Student: The target has a glutamate on a strand, flanked by two phenylalanines. How might a nanobody approach a site like that?

The target is a DUF1877 family protein from Bordetella, or possibly one domain of it: MSLPNALFLARRDDAIDYVGGEGDAVRNLFEFGGITDLDLGNLYAIVTAQEFDFDQHELSPLQADADGELFELPEDLVAALADMDEADVQRIALEWSRTEELNCDEQDLIPLVQALASLARAAGGEDRVYFMQ

The starting nanobody, numbered sequentially along its chain, is: QVQLQESGGGLVQAGGSLRLSCAASGSTSSINYMGWYRQAPGKEREFVAGISSGGSTRYADSVKGRFTISRDNDTVYLQMNSLKPEDTAVYYCAAAGFPFVTNERFFVYWGQGTQVTVSS

Tutor: We can follow its mutations, comparing each step with the reference, the best design so far. Only improvements are carried forward. All structures and binding effects here are computed, not measured.

Student: Does the nanobody bind worse with N103D and F106L in CDR3?

Tutor: Yes, it is predicted to bind worse. The pair adds a negative charge and removes an aromatic ring, but neither this variant nor the start has a reliable pose to explain the drop.

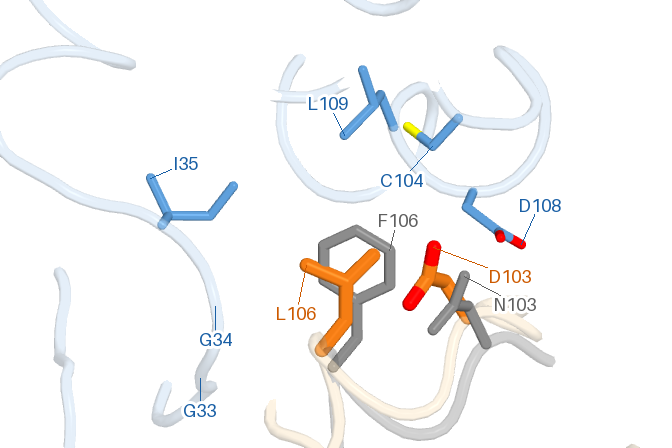
N103D and F106L with target G33, I35, D108 and L109; close-ups show old side chains gray, new ones orange and target residues blue. Only one of the repeated predictions is pictured each time, with dashes for its possible hydrogen bonds; the description keeps to bonds found in a majority of the models.

Student: Are G97Y and R105V, also in CDR3, favourable?

Tutor: No, they are computed to be unfavourable. A flexible glycine becomes bulky and a positive charge disappears. With the pose still uncertain, the cause is unclear.

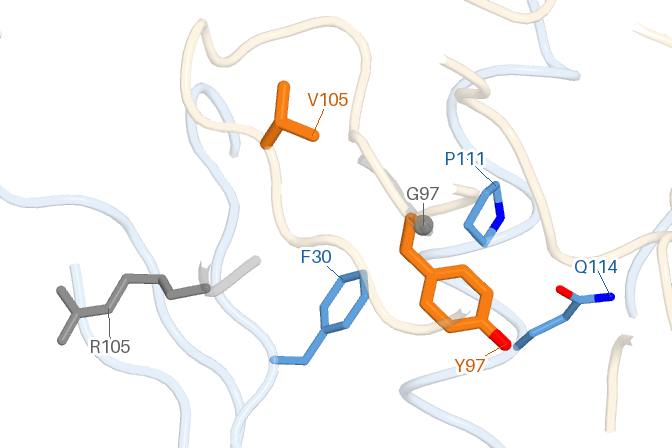
G97Y and R105V with target F30, P111 and Q114, the old binder laid onto the new pose.

Student: With Y109W in CDR3, does it hold on as well as before?

Tutor: Yes, about as well in the prediction. One large aromatic replaces another, and the placement stays unresolved.

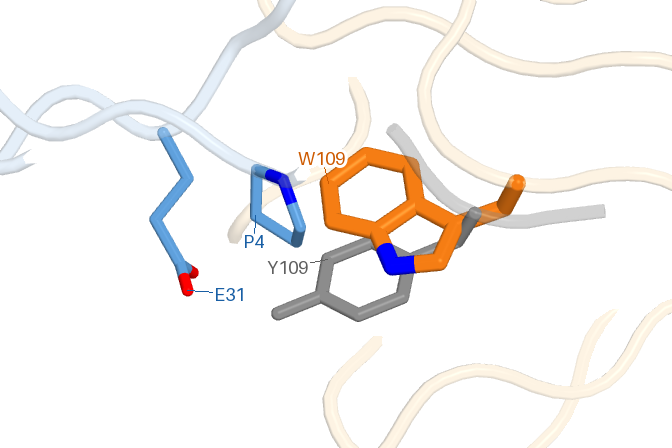
Y109W with target P4 and E31.

Student: Does it bind worse with F100Y and Y109S in that loop?

Tutor: Yes, predicted binding is worse. One position gains a hydroxyl and the other loses its ring, with no trustworthy contacts to say which matters.

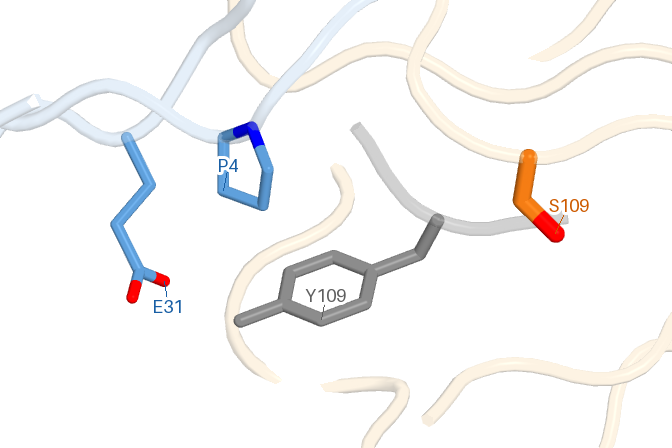
Y109S with target P4 and E31.

Student: Is S30G, in CDR1, favourable?

Tutor: Yes, the predicted gain is large, and this becomes the reference. A confident pose appears, with the backbone of binder G30 hydrogen-bonded to the backbone of target E31, that strand glutamate. Glycine has no side chain and adopts angles other residues resist, which may let CDR1 lie against the strand.

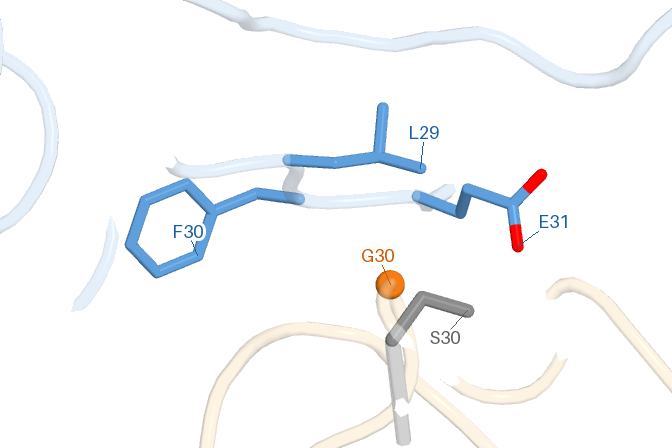
S30G with target L29, F30 and E31.

Student: Does it hold on as well with V101A and V108A in CDR3?

Tutor: Yes, and even better in the model, so both carry forward. Binder 101 trades packing against D108, on a target helix, for a backbone hydrogen bond to it, while binder T102 loses its own. Binder A108 touches target P4, E31 and F32 as valine did. Binder F100, N103 and R105 gain packing on target F32, D108 and L102, respectively. Smaller side chains may let the loop settle, though neither mutation is isolated.

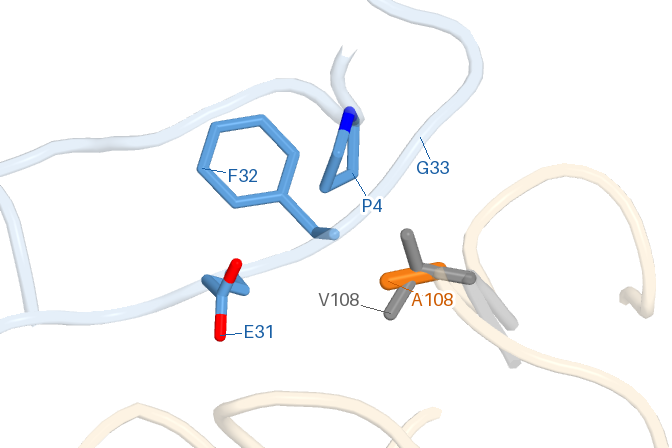
V108A with target P4, E31, F32 and G33.

Student: Does it bind worse with S27G in CDR1 plus F100W, A101G and F106W?

Tutor: Yes, it is expected to bind worse. Binder 27 still only grazes target E31. Binder W106 keeps phenylalanine's contacts, adding target L102 and a hydrogen bond to target D108. But binder 100 shifts from target F32 to D108, G101 loses its bond to D108, N103 loses its packing there, and R105 loses its bond to target G34. Those losses plausibly outweigh the gains.

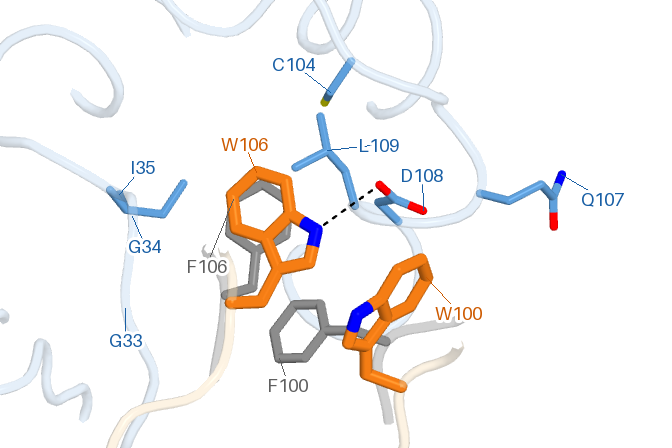
F100W and F106W with target G33, G34, I35, C104, D108 and L109.

Student: Are A96V, A101V, R105K and F107Y, all in CDR3, favourable?

Tutor: Yes, the prediction is favourable, and all four enter the reference. Binder 96, previously just brushing target E31, now packs on target F32, which binder F100 leaves. Binder K105 gives up arginine's contacts with target L102 and lies against target G34, bonding backbone to backbone. The bond to target D108 passes from binder 101 back to T102, and binder 107 still only skims target F32 and G33. Valine against an aromatic ring and the backbone pairing may both help, but the credit cannot be divided.

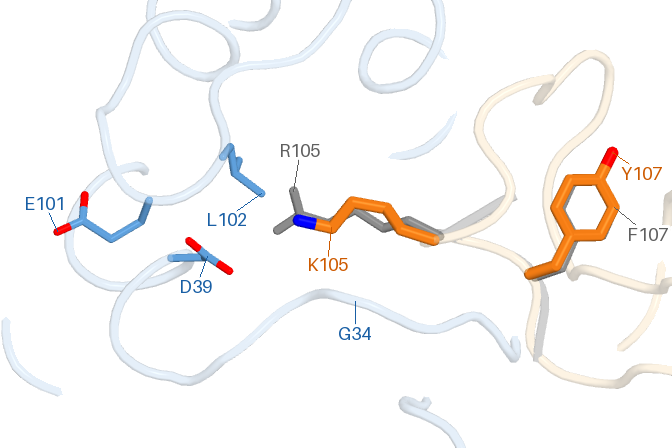
R105K and F107Y with target G34, D39, E101 and L102.

Student: Does it hold on as well with F106N and A108T?

Tutor: No, the predicted hold is far weaker, and the pose becomes unreliable. In the reference, binder F106 bonds backbone to backbone with target G33 and packs against target G34, I35, C104, D108 and L109. Small, polar asparagine probably cannot fill that largely nonpolar space. Threonine may also crowd target E31 and F32.

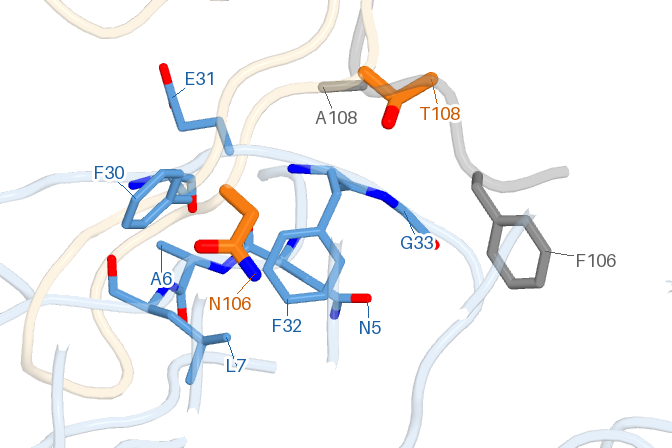
F106N and A108T with target F30, E31, F32 and G33, the variant laid onto the earlier pose.

Student: Does it bind worse with G30Y and F98R?

Tutor: Yes, far worse by the computation, with no dependable pose. Binder F98, in CDR3, nestles between target F30 and F32 on the strand and P111, L112 and A115 on a helix. Arginine would bring a charge into that hydrophobic patch, while tyrosine may disturb CDR1's backbone bond to target E31. Either could be responsible.

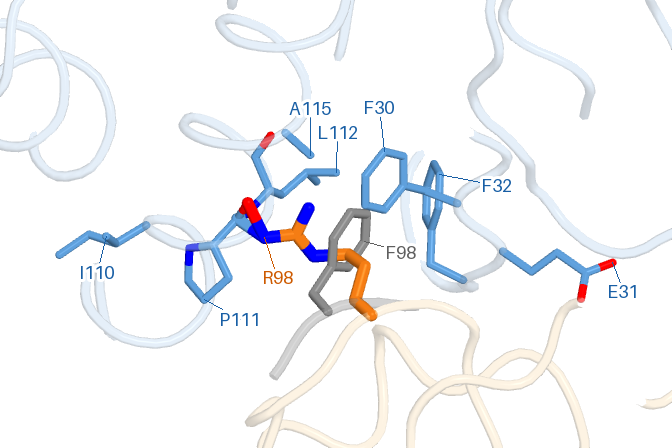
F98R with target F30, F32, P111, L112 and A115.

Student: Are G30T, F98I, F106W and Y109M favourable?

Tutor: No, they are predicted to be strongly unfavourable, and no clear pose survives. The glycine goes and both packed phenylalanines change shape. Methionine also cannot reproduce the hydrogen bond to target E31 from binder Y109, which rests on that residue and target P4. Keeping side chains hydrophobic seems insufficient, though no single culprit emerges.

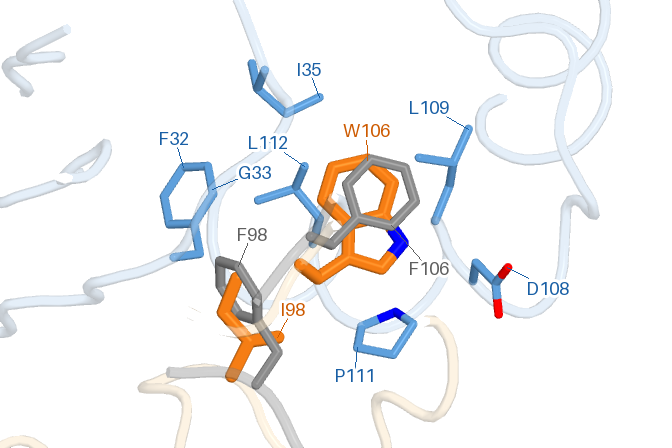
F98I and F106W with target F32, I35, L109, P111 and L112.

Student: Does the N103H variant hold on as well?

Tutor: Yes, about as well in the model, so the reference stays. Asparagine packs on target D108, whereas histidine bonds to it through the binder's backbone. This position appears to tolerate either polar side chain.

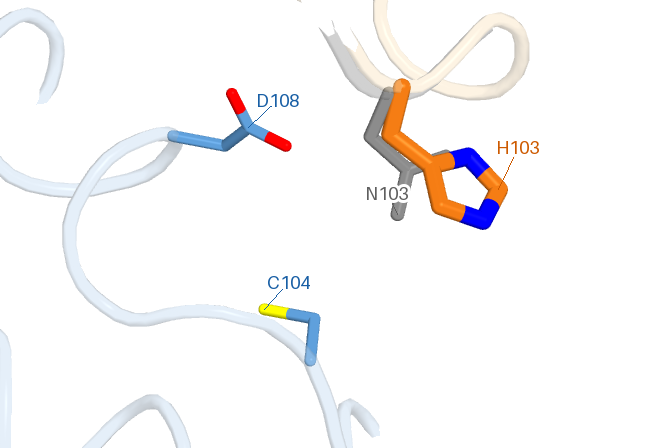
N103H with target C104 and D108.

Student: Does it bind worse with V101I and T102E?

Tutor: No, predicted binding is about the same, and neither is kept. Isoleucine packs on target D108 and P111, where valine hardly reaches D108. Binder 102, now acidic, loses its backbone bond to that aspartate, and binder K105 loses its bond to target G34. Gains and losses may cancel.

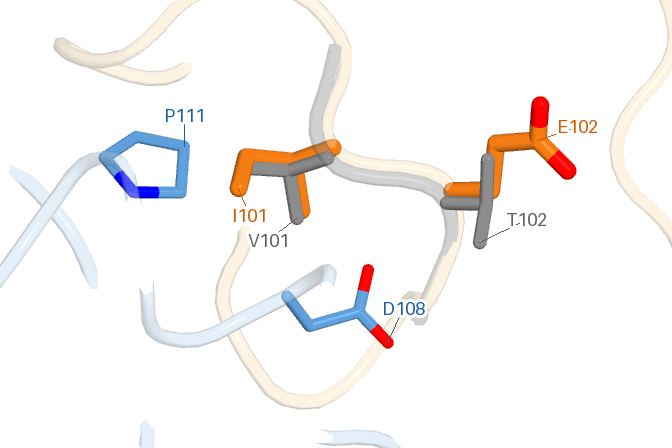
V101I and T102E with target D108 and P111.

Student: Are N103F and Y107T favourable?

Tutor: No, the computed effect is strongly unfavourable, and the pose is uncertain. Phenylalanine replaces a polar residue beside target D108. Binder Y107 has little contact with the target, so its ring might instead support the loop's shape. The contacts do not settle this.

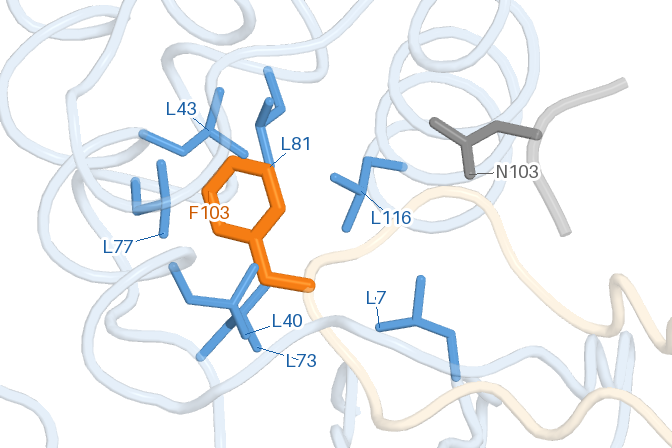
N103F with target L7, L40, L43 and L73, the variant laid onto the earlier pose.

Student: Does it hold on as well with G30L, V96W, G97Y and F106N?

Tutor: No, its modelled hold is much poorer, with no reliable placement. Binder G30 and G97 both bond to the backbone of target E31, and bulky replacements could block that close approach. Tryptophan may also be too large against target F32, and the ring at binder 106 is gone.

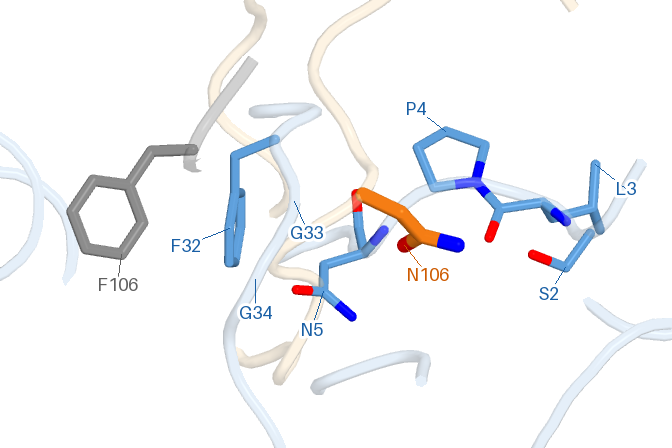
F106N with target P4, F32, G33 and G34, the variant laid onto the earlier pose.

Student: Does it bind worse with G97M, P99W, V101Y and T102K?

Tutor: Yes, it is predicted to bind far worse, without a credible pose. Methionine may obstruct the backbone pairing with target E31. Binder P99 and V101 only brush target P111 and D108, respectively, but replacing them could reshape the loop. Lysine might suit target D108 by charge, yet any benefit is hidden.

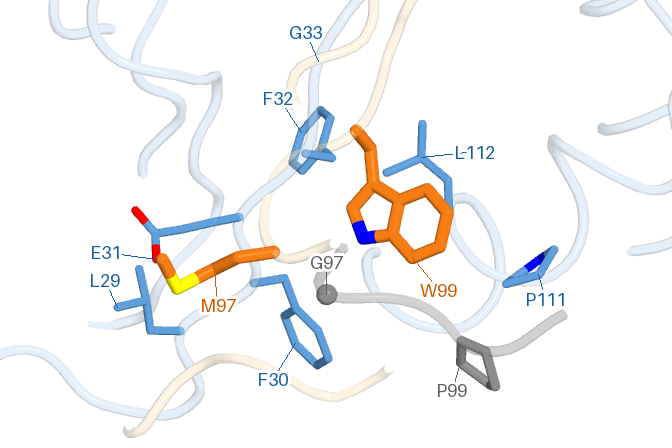
G97M and P99W with target F30, E31, F32, P111 and L112, the variant laid onto the earlier pose.

Student: Is A108L favourable?

Tutor: No, it is unfavourable in the prediction. Leucine adds target P4 to alanine's contacts with E31 and F32. However, binder Y109 loses target P4, F106 loses target C104, and K105 loses its backbone bond to target G34. The extra bulk seems to displace its neighbours.

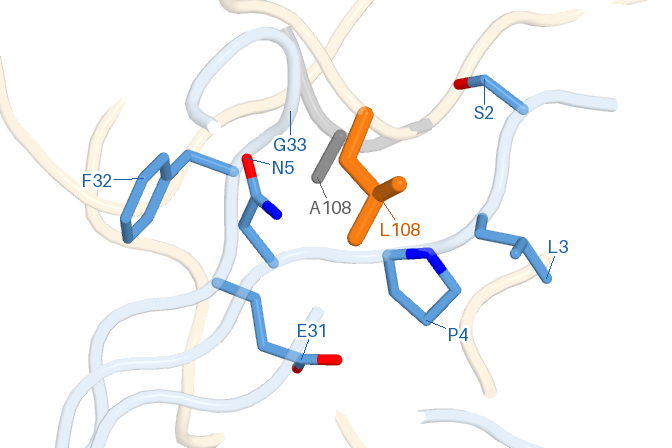
A108L with target P4, E31, F32 and G33.

Student: Does it hold on as well with S27V and Y109S?

Tutor: No, it is expected to hold on less well. Binder 27 loses only a glancing contact with target E31, while serine at 109 loses tyrosine's packing on target P4 and E31 and its hydrogen bond to E31. Binder Q1 reaches target P4 without making up the difference. The missing tyrosine is the likelier cause, although it is not isolated.

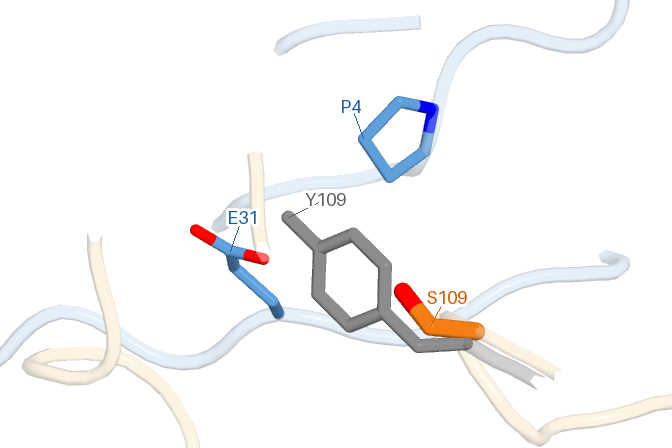
Y109S with target P4 and E31.

Student: Which design is best overall?

Tutor: The reference from step eight, with S30G, A96V, R105K, F107Y and V108A relative to the start. It has a confident modelled interface and far better predicted binding.

Its sequence is: QVQLQESGGGLVQAGGSLRLSCAASGSTSGINYMGWYRQAPGKEREFVAGISSGGSTRYADSVKGRFTISRDNDTVYLQMNSLKPEDTAVYYCAAVGFPFVTNEKFYAYWGQGTQVTVSS

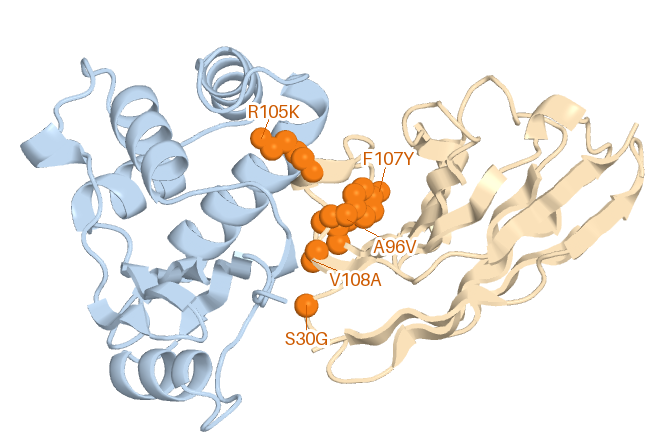
The final complex, target pale blue and binder pale orange, with side chains that differ from the start as orange spheres.

Student: What does this target want from a binder?

Tutor: The predictions favour close backbone pairing flanked by aromatic packing. Binder G30 and G97 pair with target E31, while binder K105 and F106 pair with target G34 and G33. Glycine at binder 30 has the clearest support, from a single mutation.

On evidence mostly from combined mutations, they also favour binder F98 in the hydrophobic patch between strand and helix, F106 against target I35 and L109, V96 on target F32, and Y109 beside target P4 and E31. Binder 108 does best small, while 101 to 103, near target D108, tolerate some variation. The changes to avoid are bulk at binder 30, 97 or 108, charged or small polar replacements for F98 and F106, and extra contacts that come at the cost of neighbouring ones.